# Editing a nanobody against a Paenibacillus TetR/AcrR family regulator

The target is a TetR/AcrR family transcriptional regulator C-terminal domain-containing protein from Paenibacillus.

Target sequence: MDLVDSLIFEINQKLLPYTNELTGKAKEPQKFIKVLFEVIFQQRNIYKALQSAKFDHVILDCLNEMMLSTAHDKSDENVYRIYFKAGALYNVLLKWIQSDFAKSIDEMTKICLEVYHTPMSQE

Starting nanobody, numbered sequentially along the chain: QVQLVESGGGLVQPGGSLRLSCAASGFILVFAEMYWVRQAPGKGPEWLSHMDAGDGTTKYTDSVKGRFTISRDNAKNTLYLQMNSLKPDDTAVYYCVARRLTRPDLYYWGQGTQVTVSS

In silico complex, binder last:
């Protein structure tokens, strides 16, 4: 447990300098998503160890809380949209880790931006 | 697991200053709603100060406004309360309190630190 707390804390400290760039009127999701993948890749051995130890769920907690804390729309409906987007990012990160990071950071960023901008409603 | 550990309390003379610290673990402090709460003997809890998740907007109750300052050090995952111009009425146990946005109905409390203001 101390190891998991230390790993999550260290990873979030490396991401924290970039979260201040999410404040303000306009958000740059491409920049944030790319930085997220860069941070994960820089610490890839730690993330592989977390997945092997079945502690990767703390990554999802951090994503949910980070995205909720930066959201302008606080409505109940938007909370569910945020959980949906965070869950999607989390699942993609797990697949990327499983593949031993087979795709480049730029490829991963492009894929996630396409999903991020896809409308959720269907006809 | 969530932990909040307060420190920096003690005995101080009227007019003096203290800085309280609250070390948080198990969650990222900057993404949570953070509070300082005090409870004097025989009284109910008084919610003194609040720092918003994310942008860190601060609010204070009138009894401490201008004398107390809430702040945080994101790199250390630590919340602070700078207390100046202390009065005997400020004598209380001071608690750090957190509310995580993923569990909005739950408040996590530290164990508290005693502040005593007397001659």
């Amino acid at each position: 447990m101390d190891l998991v707390d230390s790993l999550i804390f260290e990873i979030n400290q490396k991401l924290l300098p970039y979260t201040n760039e999410l404040t303000g009127k306009a958000k740059e999701p491409q920049k944030f998503i790319k930085v997220l993948f860069e941070v994960i890749f820089q610490q890839r051995n730690i993330y592989k160890a977390l997945q092997s130890a079945k502690f990767d769920h703390v990554i999802l907690d951090c994503l949910n809380e980070m995205m909720l804390s930066t959201a302008h729309d606080k409505s109940d409906e938007n909370v569910y949209r945020i959980y949906f987007k965070a869950g999607a990012l989390y699942n993609v990160l797990l697949k990327w880790i499983q593949s031993d990071f087979a795709k480049s950071i730029d490829e991963m960023t492009k894929i996630c931006l396409e999903v991020y901008h896809t409308p959720m409603s269907q006809e | 697991q969530v932990q909040l550990v307060e420190s920096g309390g003690g005995l101080v003379q009227p007019g003096g200053s203290l800085r309280l610290s609250c070390a948080a673990s198990g969650f990222i402090l900057v993404f949570a709603e953070m509070y300082w709460v005090r409870q004097a003997p025989g009284k109910g809890p008084e919610w003194l100060s609040h720092m918003d998740a994310g942008d860190g907007t601060t609010k204070y109750t009138d009894s401490v406004k201008g004398r107390f300052t809430i702040s945080r050090d994101n790199a250390k995952n630590t919340l602070y309360l700078q207390m100046n111009s202390l009065k005997p009425d400020d004598t209380a146990v001071y608690y750090c309190v957190a509310r995580r946005l993923t569990r909005p109905d739950l408040y996590y409390w530290g164990q508290g630190t005693q502040v005593t203001v007397s001659s």

All structures and outcomes here are computed predictions, untested by experiment.

## Gly26 to Gln and Gly54 to Gln

With Gly26 to Gln and Gly54 to Gln, predicted affinity exceeds that of the starting design. Both glycines only graze the target. In CDR1, Gln26 now hydrogen-bonds to target Asp2 and Asp5 and packs against Val4. In CDR2, Gln54 hydrogen-bonds to target Thr19 and lies against Ser69 and Thr70. Glutamine offers reach and an amide suited to these polar partners, though either edit could be responsible. Both carry forward.

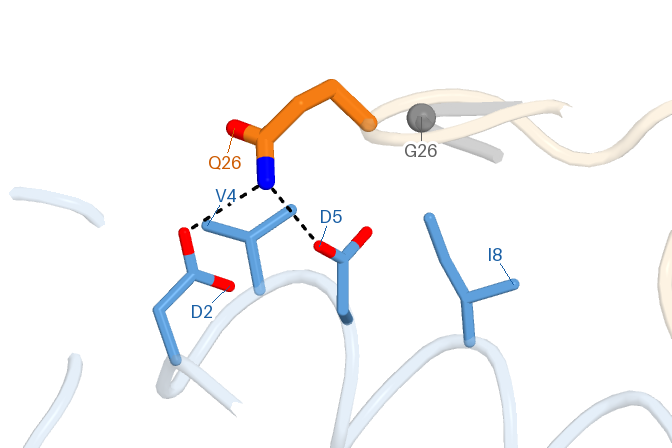
Gly26 to Gln beside target Asp2, Val4, Asp5 and Ile8, with the old side chain gray, the new one orange and target residues blue. Throughout, dashed lines are the polar contacts of just the one model drawn; the text goes by what most predictions agree on, which may be fewer bonds.

## Ile28 to Leu and Arg100 to His

With Ile28 to Leu and Arg100 to His, predicted binding suffers badly against the best design so far. Ile28 normally rests on the target's Ile8, Ile11 and Cys62, while Arg100 in CDR3 forms a salt bridge with target Glu65. The variant has no reliable pose. Histidine, shorter and mostly neutral, would struggle to keep that bridge.

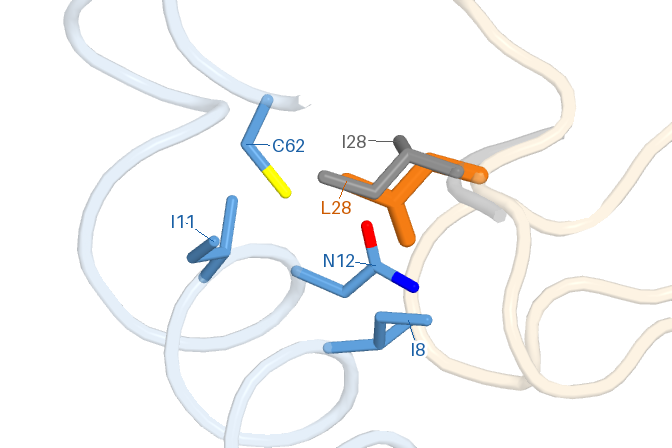
Ile28 to Leu, overlaid on the earlier pose, near target Ile8, Ile11, Asn12 and Cys62.

## Ile28 to Tyr and Leu101 to Gln

Changing Ile28 to Tyr and Leu101 to Gln greatly hurts modelled binding. Tyr28 leaves the hydrophobic patch for target Asn12 and Gln13. Gln101 keeps leucine's contact with target Ser69 but trades Leu68 for a hydrogen bond to Lys74. The nanobody shifts, loosening the hold of Gln26 and Val30, so the new polar bonds apparently cannot repay the lost contacts.

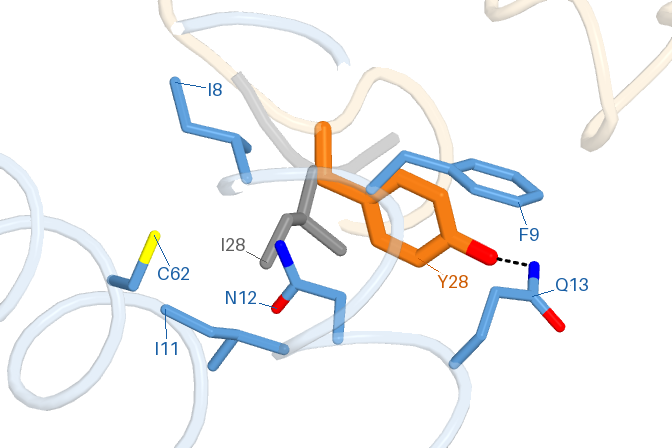
Ile28 to Tyr among target Ile8, Phe9, Ile11, Asn12, Gln13 and Cys62.

## Phe27 to Pro and Arg100 to Gly

Phe27 to Pro with Arg100 to Gly makes for a much worse predicted binder. No convincing placement emerges. Phe27 only brushes target Ile8, but proline could distort CDR1, and glycine removes the charge that pairs with target Glu65.

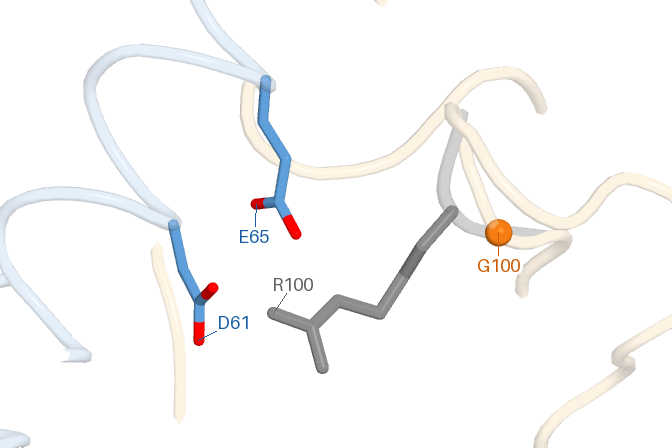
Arg100 to Gly, overlaid on the earlier pose, near target Asp61 and Glu65.

## Gln26 to Thr and Thr102 to Ser

The computed affinity with Gln26 to Thr and Thr102 to Ser falls far short of the best design so far. Thr102 packs against target Asn64 and Glu65 and hydrogen-bonds to the latter. Serine keeps the hydroxyl but loses a methyl, while Thr26 may be too short to span target Asp2 and Asp5. The pose is too uncertain to check either idea.

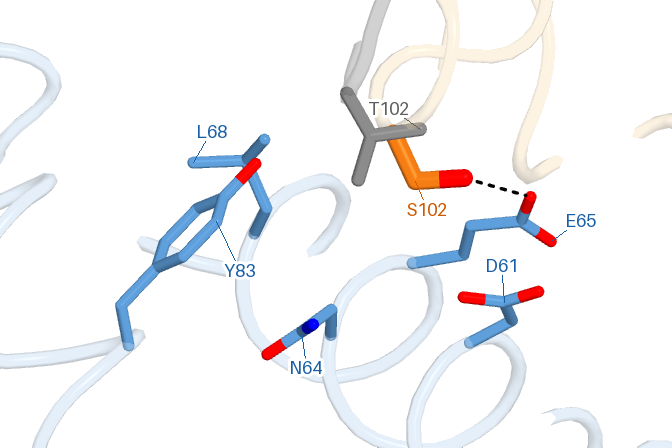
Thr102 to Ser with target Asp61, Asn64, Glu65, Leu68 and Tyr83.

## Phe27 to Val and Ile28 to Met

For Phe27 to Val and Ile28 to Met, predicted binding drops sharply. Both residues stay hydrophobic, yet the complex has no dependable arrangement. Flexible methionine may fit the target's Ile8, Ile11 and Cys62 less snugly, or Phe27 may be needed to support its own loop.

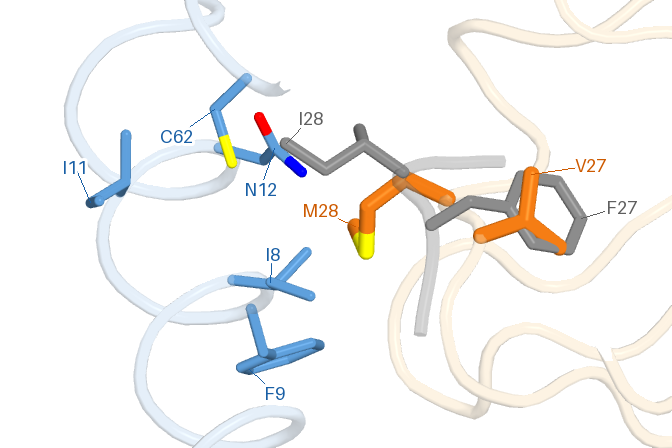
Ile28 to Met and Phe27 to Val near target Ile8, Phe9, Ile11, Asn12 and Cys62.

## Ile28 to Ser and Leu101 to Glu

Replacing Ile28 with Ser and Leu101 with Glu severely weakens modelled binding. Two hydrophobic contacts, at target Ile8 and Leu68, lose their nonpolar partners, and no credible pose remains. Glu101 would also bring negative charge close to target Glu65.

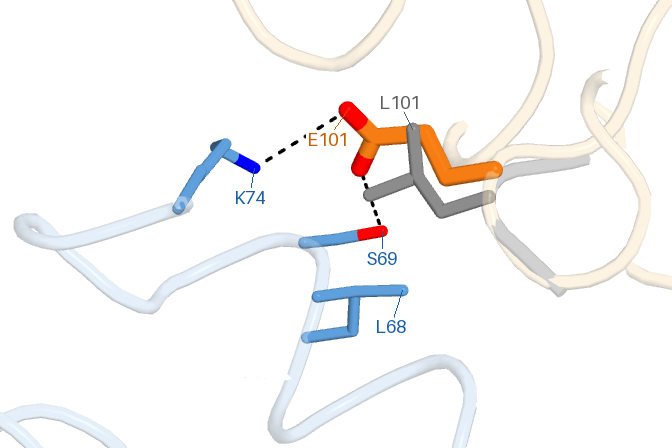
Leu101 to Glu beside target Leu68, Ser69 and Lys74.

## Gln26 to Glu and Leu101 to Ile

Gln26 to Glu with Leu101 to Ile gives a far poorer predicted binder. Its position on the target is unresolved. Glutamate swaps a hydrogen-bond donor for a charge that target Asp2 and Asp5 should repel, although isoleucine's different branching against target Leu68 could also contribute.

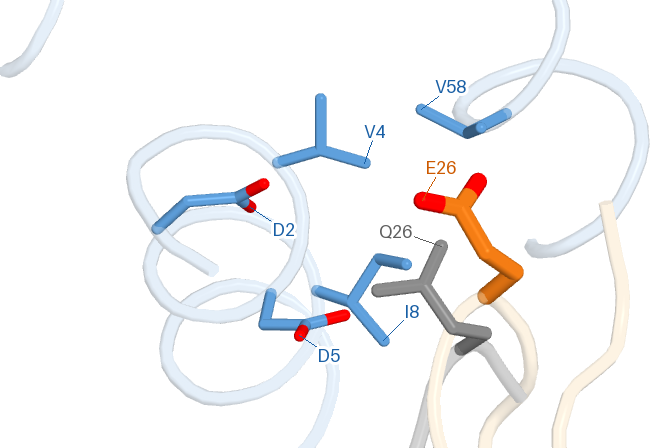
Gln26 to Glu with target Asp2, Val4, Asp5, Ile8 and Val58.

## Phe31 to Trp and Asp105 to Asn

Expected affinity with Phe31 to Trp and Asp105 to Asn lies well below that of the best design so far. Phe31 sits among target Leu16, Glu65, Met66 and Ser69, where a larger ring may not fit the same way. Asp105 has no steady target contact but could influence CDR3's shape. No trustworthy pose distinguishes these possibilities.

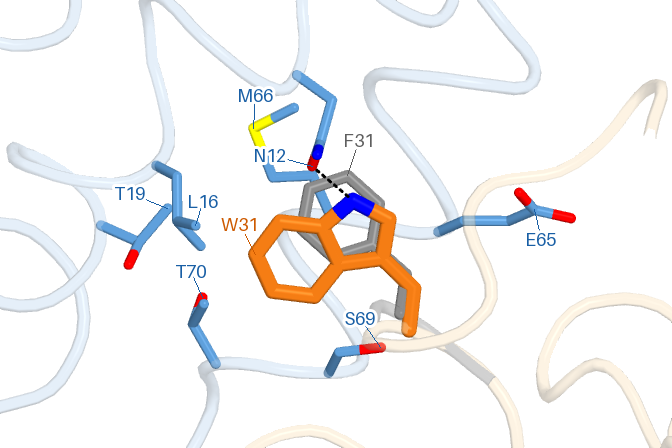
Phe31 to Trp among target Asn12, Leu16, Thr19, Glu65, Met66, Ser69 and Thr70.

## Ile28 to Val and Phe31 to Glu

With Ile28 to Val and Phe31 to Glu, computed binding deteriorates greatly. The nanobody finds no clear placement. Valine trims one hydrophobic contact, and glutamate puts a charge where the ring meets target Leu16 and Met66, beside the like-charged Glu65.

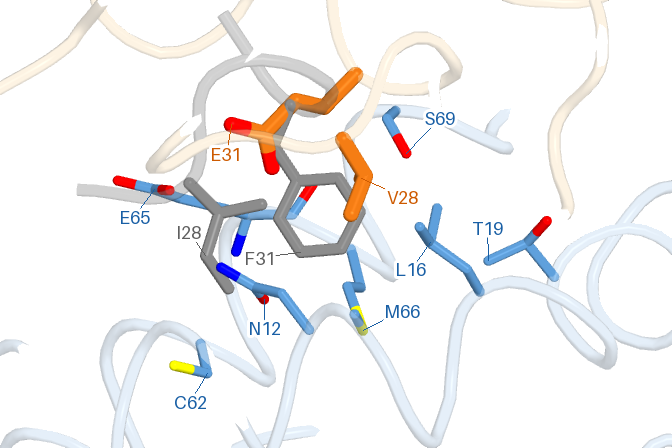
Phe31 to Glu and Ile28 to Val with target Asn12, Leu16, Thr19, Cys62, Glu65, Met66 and Ser69.

## Ile28 to Val and Val30 to Ile

Exchanging Ile28 for Val and Val30 for Ile does heavy damage to predicted binding. This merely removes a carbon facing the target's Ile8 patch and adds one facing its Leu16, yet the pose becomes unreliable. The fit may be tight, but the contacts do not explain so large a loss.

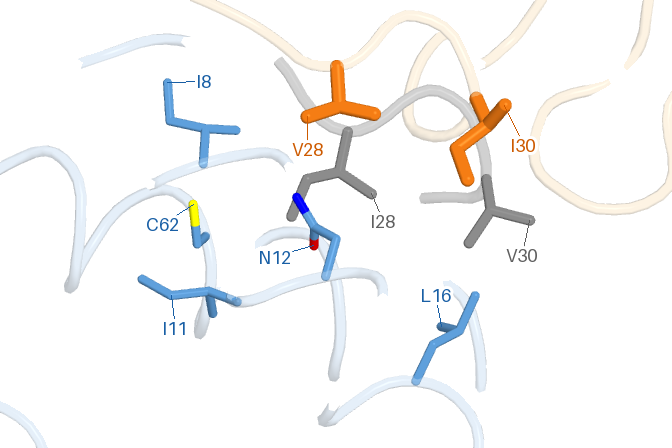
Ile28 to Val and Val30 to Ile near target Ile8, Ile11, Asn12, Leu16 and Cys62.

## Phe27 to Tyr and Thr102 to Tyr

Phe27 to Tyr with Thr102 to Tyr yields a much weaker binder in the model. No pose is well supported. The first edit adds just a hydroxyl; the second places a bulky ring where compact threonine meets target Asn64 and Glu65, plausibly crowding them.

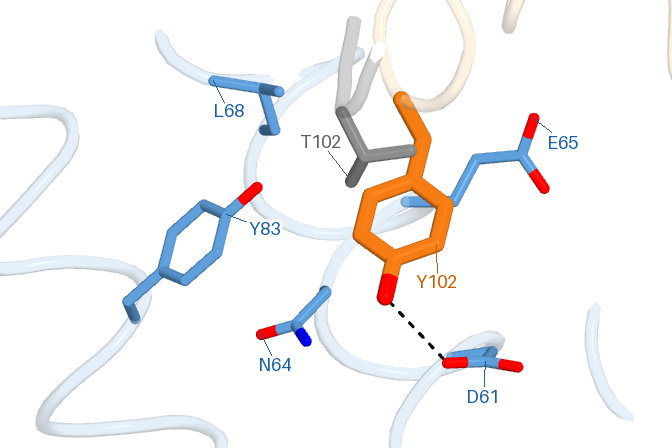
Thr102 to Tyr with target Asp61, Asn64, Glu65, Leu68 and Tyr83.

## Val30 to Gly and Leu101 to Pro

Predicted affinity with Val30 to Gly and Leu101 to Pro trails the best design so far by a wide margin. Gly30 loses target Leu16, while Pro101 keeps target Leu68 but exchanges Ser69 for Glu65. Hydrogen bonds from Gln26 to target Asp5 and from Gln54 to target Thr19 also go, suggesting that disturbed packing is felt across the interface.

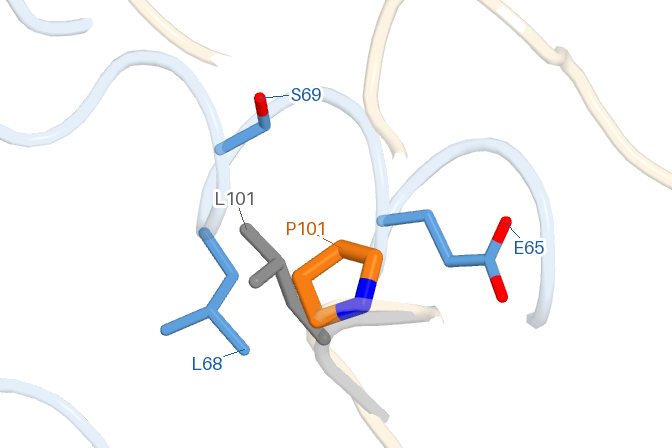
Leu101 to Pro beside target Glu65, Leu68 and Ser69.

## Gln26 to Thr and Ile28 to Val

When Gln26 becomes Thr and Ile28 becomes Val, modelled binding suffers heavily. Both CDR1 side chains shorten, probably drawing back from target Asp2, Asp5 and the Ile8 patch, though the resulting pose is uncertain. Neither edit appears alone, so their shares are unknown.

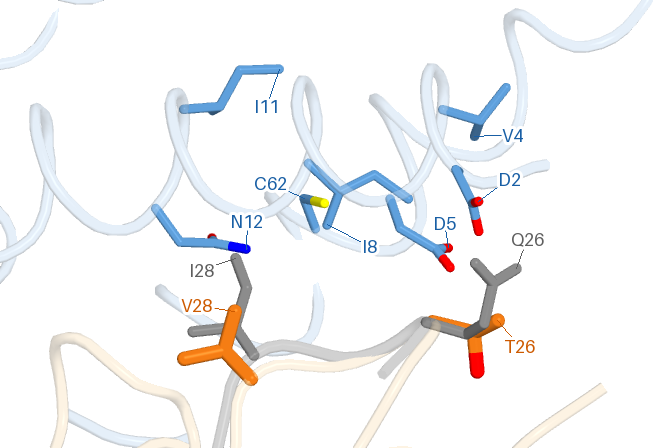
Ile28 to Val and Gln26 to Thr with target Asp2, Val4, Asp5, Ile8, Ile11, Asn12 and Cys62.

## Gln26 to Lys and Gln54 to Leu

Changing Gln26 to Lys and Gln54 to Leu sharply reduces predicted binding. Lysine might seem suited to target Asp2 and Asp5, but no convincing complex forms. It may not reproduce the amide's geometry, and the side chain of Leu54 cannot hydrogen-bond to target Thr19.

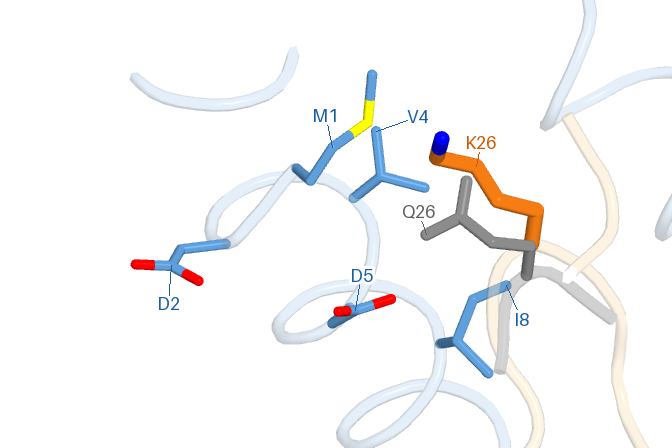
Gln26 to Lys near target Met1, Asp2, Val4, Asp5 and Ile8.

## Phe31 to Gln and Leu101 to Trp

Phe31 to Gln with Leu101 to Trp makes a far worse computed binder. The binding mode is again undefined. Glutamine gives up the aromatic face against target Leu16 and Met66, while tryptophan may be too bulky beside target Leu68 and Ser69.

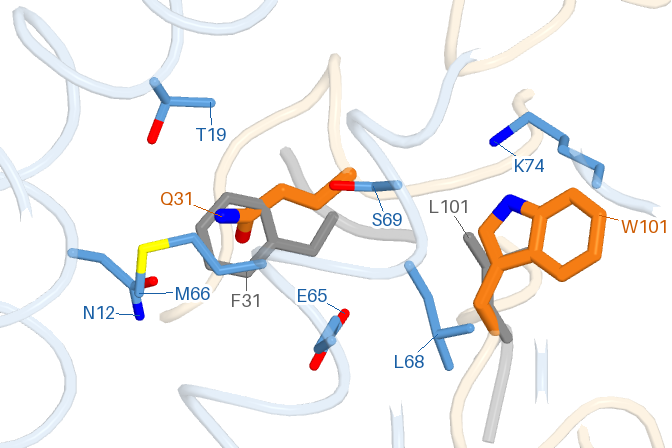
Phe31 to Gln and Leu101 to Trp with target Asn12, Thr19, Glu65, Met66, Leu68, Ser69 and Lys74.

## Asp52 to Glu and Gln54 to Gly

With Asp52 to Glu and Gln54 to Gly, predicted affinity surpasses that of the best design so far. Neither acid at position 52 holds a steady target contact, and the restored glycine gives up the bond to target Thr19, only skimming Ser69. The gains appear in CDR3: Arg100 packs against target Glu65, and Arg103 forms a salt bridge with target Asp61. The effect seems indirect, and Gln54 is evidently dispensable in this setting. Both edits carry forward.

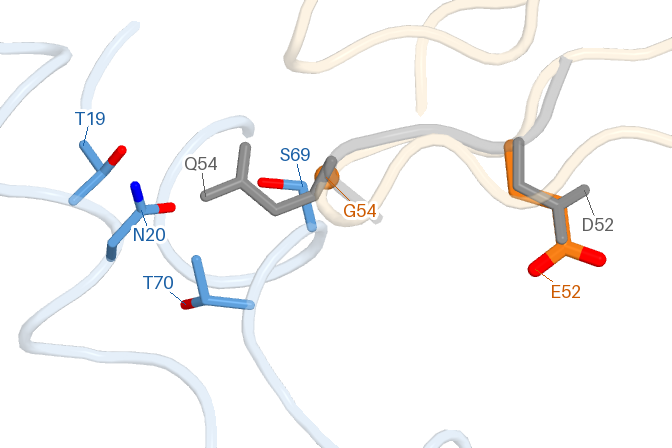
Gln54 to Gly and Asp52 to Glu near target Thr19, Asn20, Ser69 and Thr70.

## Val30 to Thr and Phe31 to Trp

With Val30 to Thr and Phe31 to Trp, predicted binding declines from the new best design. Both residues lose target Leu16. Trp31 keeps target Glu65 and Met66, gains Cys62 and hydrogen-bonds to Asn12, but leaves Thr19 and Ser69. The pose shifts, moving Ile28 from target Ile11 and Cys62 toward Phe9 and Asn12. The larger ring and more polar threonine seem to favor a different, poorer fit.

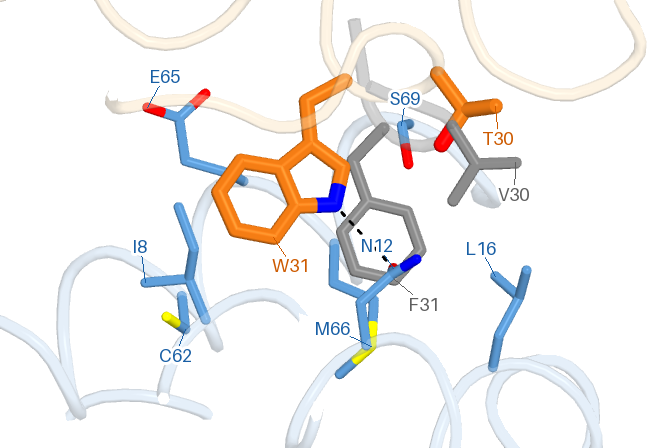
Phe31 to Trp and Val30 to Thr with target Ile8, Asn12, Leu16, Cys62, Glu65, Met66 and Ser69.

## The final design

The best design overall differs from the start by Gly26 to Gln and Asp52 to Glu. It is predicted to bind far better, with a confidently modelled interface.

Final sequence: QVQLVESGGGLVQPGGSLRLSCAASQFILVFAEMYWVRQAPGKGPEWLSHMEAGDGTTKYTDSVKGRFTISRDNAKNTLYLQMNSLKPDDTAVYYCVARRLTRPDLYYWGQGTQVTVSS

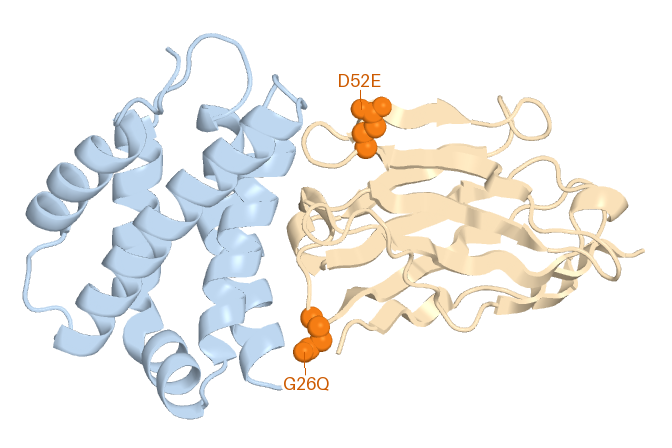
The final complex, with the target pale blue, the binder pale orange and side chains that differ from the start as orange spheres.

## What this target wants from a binder

The predictions favor closely fitted hydrophobic side chains on the target's helices: Ile28 against target Ile8, Ile11 and Cys62, Val30 against Leu16, Phe31 between Leu16 and Met66, and Leu101 against Leu68 and Ser69.

Around these, they favor donors and positive charge facing the target's acids. Gln26 offers a neutral amide to target Asp2 and Asp5, Thr102 a compact hydroxyl-bearing side chain to Glu65, Arg100 a salt bridge to Glu65, and Arg103 bridges to both Asp61 and Glu65. Framework Asn74 and Asn77 hydrogen-bond to target Asn12, the former through a backbone contact. Position 54 can remain glycine alongside Glu52.

The models argue against placing acids near the target's acids, removing Arg100, replacing Phe27, or making the hydrophobic contacts polar or differently shaped. Because every variant pairs two edits, these are preferences inferred from combinations, and no single position is tested alone.